# Shaping a minibinder for a Legionella sensory histidine kinase / response regulator

Target, from the Legionella sensory histidine kinase / response regulator: MENNQGKRSSDALENKPDLLNLANFPLLNEQAGLNTANSKSVLAEMLTIMVNDSLPNDLARMKEAHDLNDWESTQNIAHKIKGGAVYLGTVRLKMACQHLEHYWKSGHSELLEPLYQQVITVINDSLEAMNDWLEKHG

Starting binder: DEEEEEEEDEEIREEIRKLLKRFFKLVESSDGGKSPKPKPVLRLITRLLFSYGGDSDEEEFKEEIEEIEELIDELEEEISQ

Here is the predicted structure of the unmutated complex.
Amino acid sequence: MENNQGKRSSDALENKPDLLNLANFPLLNEQAGLNTANSKSVLAEMLTIMVNDSLPNDLARMKEAHDLNDWESTQNIAHKIKGGAVYLGTVRLKMACQHLEHYWKSGHSELLEPLYQQVITVINDSLEAMNDWLEKHG
Amino acid sequence: DEEEEEEEDEEIREEIRKLLKRFFKLVESSDGGKSPKPKPVLRLITRLLFSYGGDSDEEEFKEEIEEIEELIDELEEEISQ
Repeated sequence: MENNQGKRSSDALENKPDLLNLANFPLLNEQAGLNTANSKSVLAEMLTIMVNDSLPNDLARMKEAHDLNDWESTQNIAHKIKGGAVYLGTVRLKMACQHLEHYWKSGHSELLEPLYQQVITVINDSLEAMNDWLEKHG
Repeated sequence: DEEEEEEEDEEIREEIRKLLKRFFKLVESSDGGKSPKPKPVLRLITRLLFSYGGDSDEEEFKEEIEEIEELIDELEEEISQ
């Protein structure tokens, strides 16, 4: 009859962030990256290193830790990825990594796997967004 | 406390942003490449930022910052000559 079962879901969202919905965060906030880099030329160089070296390396390391069920290492790598994302304006990537890290630190385990899968998806989407930017401006 | 940790991390990131702004000013003052080194130094600094960014060890962050400061100091000295 009514979709008001969502009232409980809405209350849960209002009482804590929806950890699995990142649609409101952009994949790449160009201005935030420019605030770090001061120019598109410098930003392009930083994004190139992220796309070709740093993020693929961290993705592989994170998958290896996850395959071993090593959540501490998995979230430590997410913490590292978050650090770089802050400088580049890859906001959704920052949030995906932060949600996994903070959830693990809270001591709960129920959402670790979906949060991990979200990070993997957002890494790949962020790589695409950064490559698209580089194609237009690099 | 998680909120305090985020504030401390942001302070460190702001310190690093100040160092990057010093570096970018040097790039502008180097007269279009008479100093040969801005792009290789940028690549090195960028790799350091991504290799250690967000890691929780405060001493590792300090060492990272010192390495960046040394590279910038060396470039400043080179340009001033």

Every structure and outcome here is computed, and none is measured in a laboratory.

## The two binder helices

Does F24L, in the binder's first helix, gain or lose affinity compared with the starting design?

Prediction: It gains affinity. Phenylalanine lies against target T36, A37, N38 and V42. Leucine keeps all but T36, which binder L20 now reaches, so the smaller side chain may let this stretch of helix settle better. This candidate becomes the parent, the best design so far and the base for further replacements.

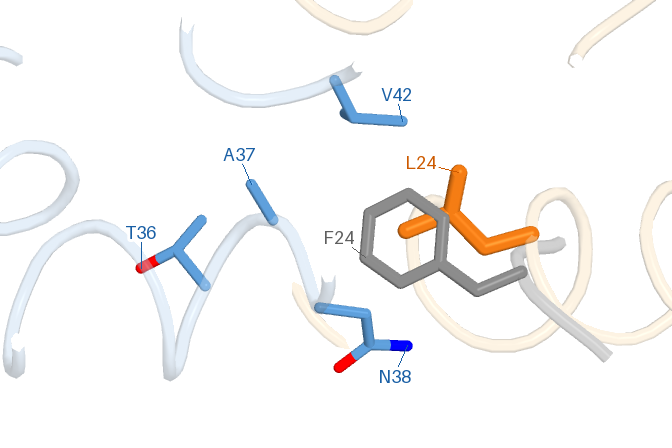
F24L beside target T36, A37, N38 and V42, with the old side chain gray, the new one orange and target residues blue. Throughout, dashed lines are the polar contacts of just the one model drawn; the description keeps to bonds found in a majority of the models.

Does S51G, in the second helix, damage the interface?

Prediction: No, binding likely holds. Serine and glycine both merely graze target K80, suggesting that the hydroxyl contributes little. The parent stays.

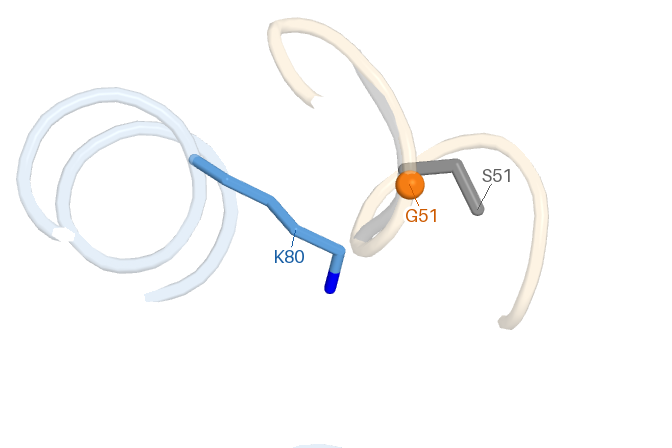
S51G beside target K80.

Would L20M/F50R/G54W disrupt binding?

Prediction: Yes, severely. In the parent, binder L20 rests on target T36, and binder G54 skims target K80. Binder F50 nestles among target M46, I49, M50, S54, G84 and L88, with a backbone hydrogen bond to K80. The candidate has no reliable modelled placement and is dropped. Putting a charge into the largely nonpolar pocket around F50 is a plausible cause, but the three replacements cannot be judged separately.

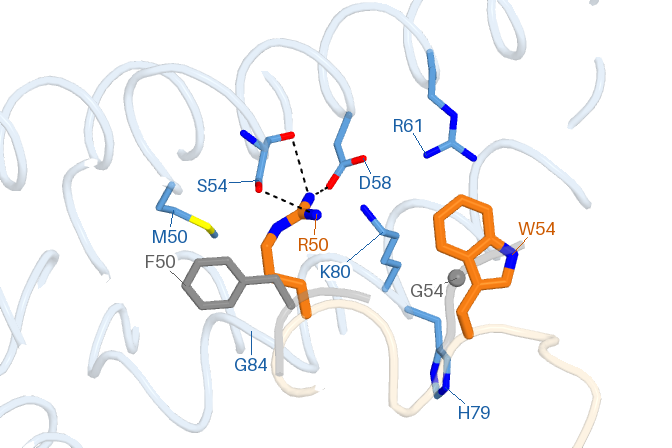
F50R and G54W with target M50, S54, D58, R61, H79, K80 and G84.

## Along the first helix

What is the expected outcome of E14A?

Prediction: Binding is likely comparable to the parent's. Neither glutamate nor alanine makes a lasting contact with the target, which probably explains why the charge is dispensable. The parent is unchanged.

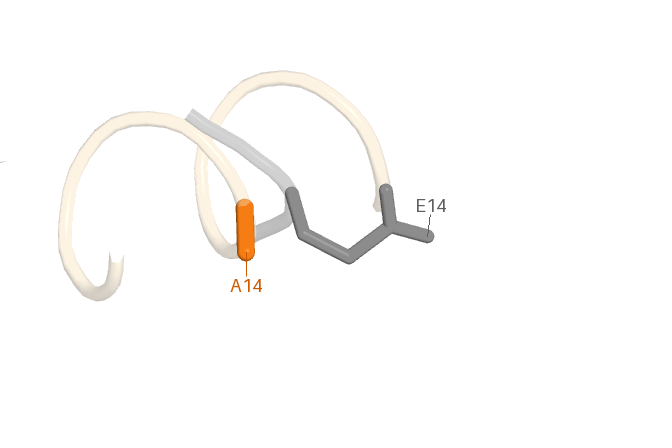
E14A, with no target residue close enough to draw.

Does E5L gain or lose affinity?

Prediction: Neither; affinity is conserved. The parent's glutamate only brushes target K105, and leucine finds no steady partner. Little seems to depend on that light touch, and E5 stays.

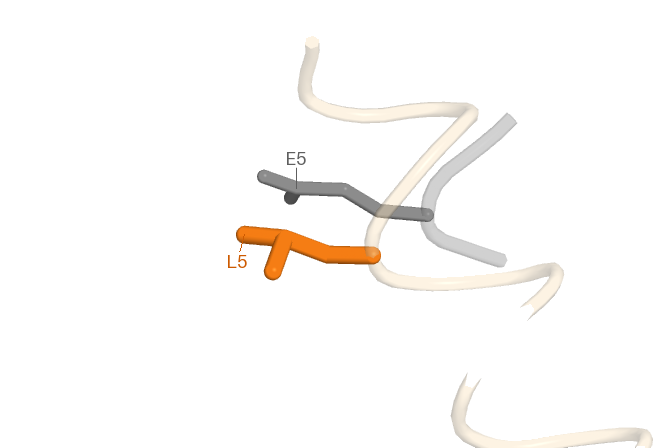
E5L, with the old binder laid onto the new pose and no target residue close enough to draw.

Does E28Y damage the interface?

Prediction: Yes, binding likely suffers badly. Glutamate has no persistent target contact, whereas tyrosine leans on target V42. The contacts do not explain the loss, but they show that an added contact need not be an improvement. The candidate is discarded.

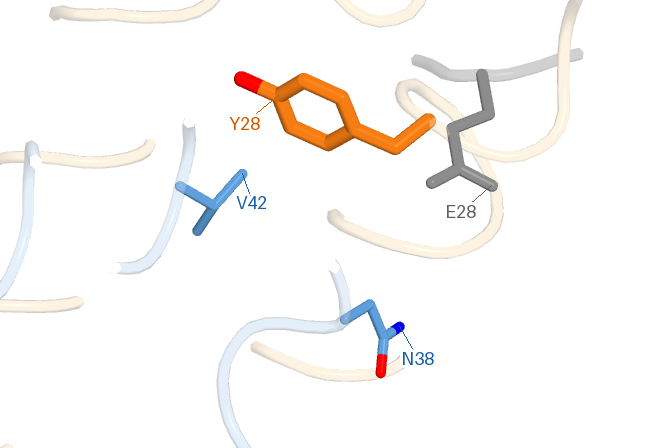
E28Y near target N38 and V42.

Would R17M disrupt binding?

Prediction: No, it enhances binding. Arginine lies against target Y87, and methionine keeps that contact while also reaching target T36. A flexible, uncharged chain probably suits the space between the aromatic ring and the threonine better than a charged tip does. R17M joins F24L in the parent.

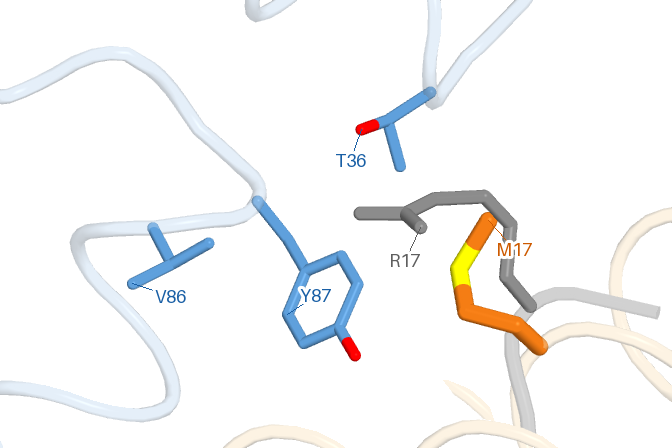
R17M with target T36, V86 and Y87.

## Around target T36 and M46

What is the expected outcome of L20K?

Prediction: Binding is likely much impaired. Leucine, in the first helix, now sits against target M46, while lysine touches target T36 instead. The neighboring binder K21 also loses its hydrogen bonds to target N38 and to the backbone of N35 and T36. The charge seems to cost both a nonpolar contact and the polar network next door, and L20 stays.

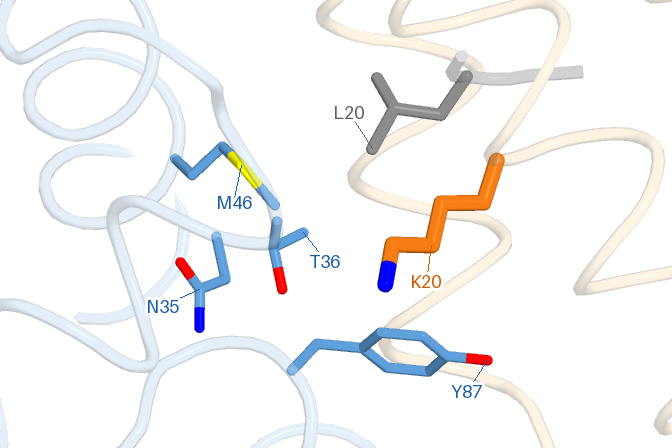
L20K among target N35, T36, M46 and Y87.

Does L20I gain or lose affinity?

Prediction: It loses a great deal. Where leucine meets target M46 properly, isoleucine only grazes M46 and T36. Binder F50 also loses touch with target M46. Isoleucine is just as nonpolar but branches closer to the backbone, so this site appears to need leucine's shape as well as its chemistry. The parent is retained.

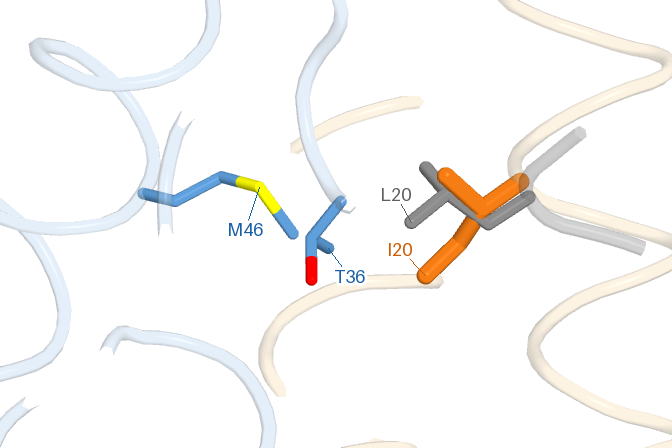
L20I beside target T36 and M46.

## The rim of the interface

Does E2P, at the start of the first helix, damage the interface?

Prediction: No, binding likely holds. Glutamate rests against target K105, and proline has no stable contact. A helix generally accepts proline in its first turn, which may explain the tolerance. Binder F50 loses target M46 here too, so that loss alone is unlikely to account for the L20I result. E2 stays.

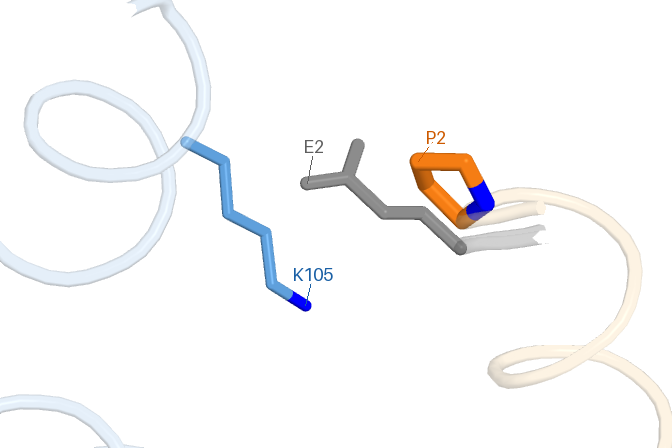
E2P near target K105.

Would R43K, in the second helix, disrupt binding?

Prediction: No, binding looks undisturbed. Arginine and lysine both lie along target I49. Each offers a hydrocarbon stem with a positive tip, which seems to make them interchangeable in this parent. R43 is kept.

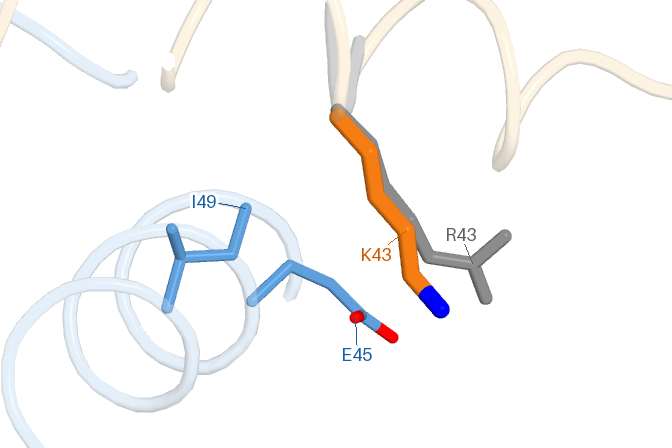
R43K with target E45 and I49.

What is the expected outcome of G54Y, in the loop after the second helix?

Prediction: Binding is likely comparable to the parent's. Glycine skims target N76, H79 and K80, while tyrosine makes fuller contact with N76 and K80. Elsewhere, binder E5 gains a salt bridge to target K105, and binder F50 loses target M46. The loop evidently has room for a ring but draws no clear benefit from it, so G54 stays.

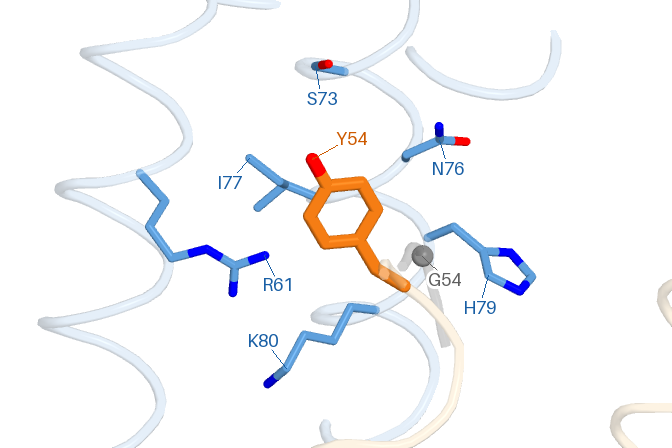
G54Y with target R61, S73, N76, I77, H79 and K80.

## The central surface and its polar borders

Does L49M, in the second helix, gain or lose affinity?

Prediction: It gains affinity. Leucine touches target Y87, and methionine spans both Y87 and target M46, although binder F50 gives up its own contact with M46. The longer, unbranched chain probably fills this nonpolar space better. L49M is carried into the parent.

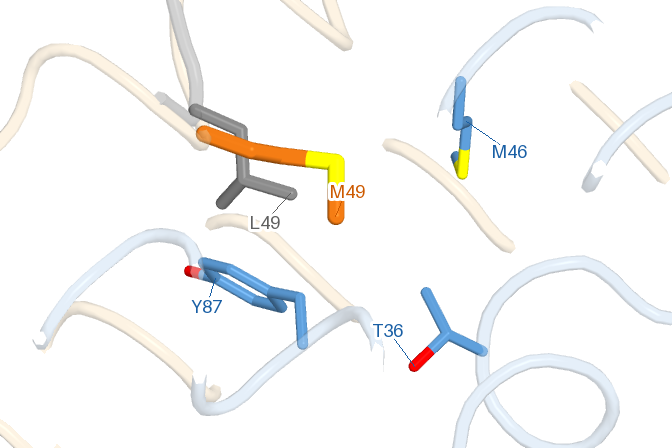
L49M with target T36, M46 and Y87.

Does D9E, in the first helix, damage the interface?

Prediction: No, binding likely holds. Aspartate only brushes target H79, whereas the longer glutamate forms a hydrogen bond to it. Binder E2 also gains a salt bridge to target K105, and binder F50 regains target M46. These additions bring no clear advantage, perhaps because exposed polar groups are already well served by water. D9 stays.

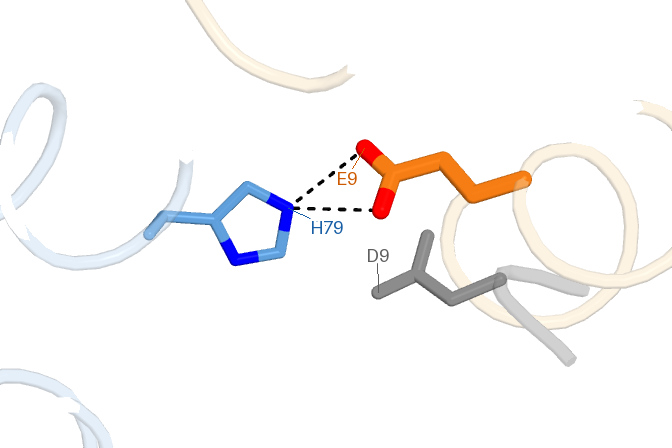
D9E beside target H79.

Would I16A/P40E/R47L disrupt binding?

Prediction: No, the combination enhances binding. At binder position 16 in the first helix, isoleucine and alanine both just graze target Y87. At position 40 in the second, neither proline nor glutamate holds a target contact. Binder R47 lightly touches target I49 and D53, while its leucine replacement settles onto I49 and binder R43 forms a salt bridge to D53.

Better nonpolar cover of target I49 may help, as may removing a proline from the binder's helix, but no candidate isolates any of these replacements. Binder E6 also comes near the like charge of target E101, without cancelling the predicted gain. All three enter the parent.

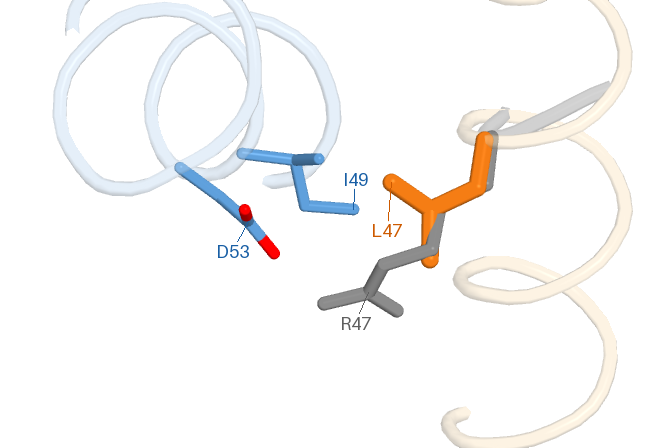
R47L with target I49 and D53.

## Target T36 and the third binder helix

What is the expected outcome of L20K in this parent?

Prediction: Binding is likely much impaired. Leucine touches target T36 and M46. Lysine keeps T36 and forms a hydrogen bond to its backbone, but abandons M46. Binder K21 loses its hydrogen bonds to the backbone of target N35 and T36, and binder E6 loses its bond to target H102. As before, lysine appears to unsettle its neighbor, and the new bond does not compensate. L20 stays.

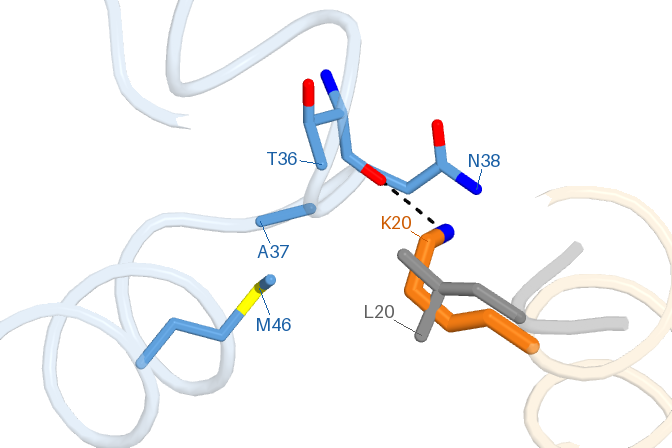
L20K with target T36, A37, N38 and M46.

Does E58Q, in the third helix, gain or lose affinity?

Prediction: Neither; affinity is conserved. Neither side chain stays in contact with the target, so the charge probably matters little. The parent is kept.

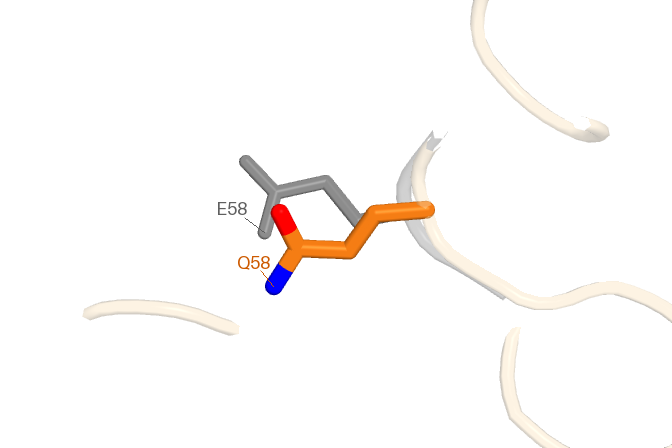
E58Q, with no target residue close enough to draw.

## What this target wants from a binder

The best design carries I16A/R17M/F24L/P40E/R47L/L49M. It is predicted to bind far better than the starting design, with a confidently modelled interface.

Its sequence is: DEEEEEEEDEEIREEAMKLLKRFLKLVESSDGGKSPKPKEVLRLITLLMFSYGGDSDEEEFKEEIEEIEELIDELEEEISQ

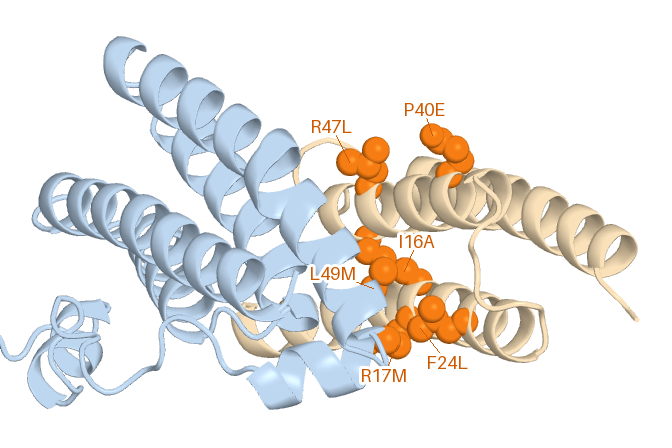
The whole final complex, with the target pale blue, the binder pale orange and side chains that differ from the start shown as orange spheres.

The predictions favor a nonpolar center with well-fitted side chains. On the binder's first helix, they favor methionine at 17 between target T36 and Y87, leucine at 20 against target T36 and M46, and leucine over phenylalanine at 24 beside target A37, N38 and V42. On the second, they favor methionine at 49 across target M46 and Y87.

Binder F50 fills the pocket formed by target I49, M50, S54, G84 and L88, while binder L42, T46 and L47 cover the strip along target V42, M46 and I49. These appear to need largely nonpolar side chains, though none is tested alone.

Polar contacts frame that center in the model. Binder K21 forms hydrogen bonds with target N35, T36 and N38, and binder E6, K39, R43 and D55 pair with the opposite charges of target K82, E45, D53 and R61, respectively. The single replacements tried at binder positions 2, 5, 9, 14, 43, 51, 54 and 58 make little predicted difference.

The predictions argue against lysine or isoleucine at binder position 20, tyrosine at 28, and the L20M/F50R/G54W combination. They favor a closer fit around target T36, M46 and Y87 over extra contacts at the rim.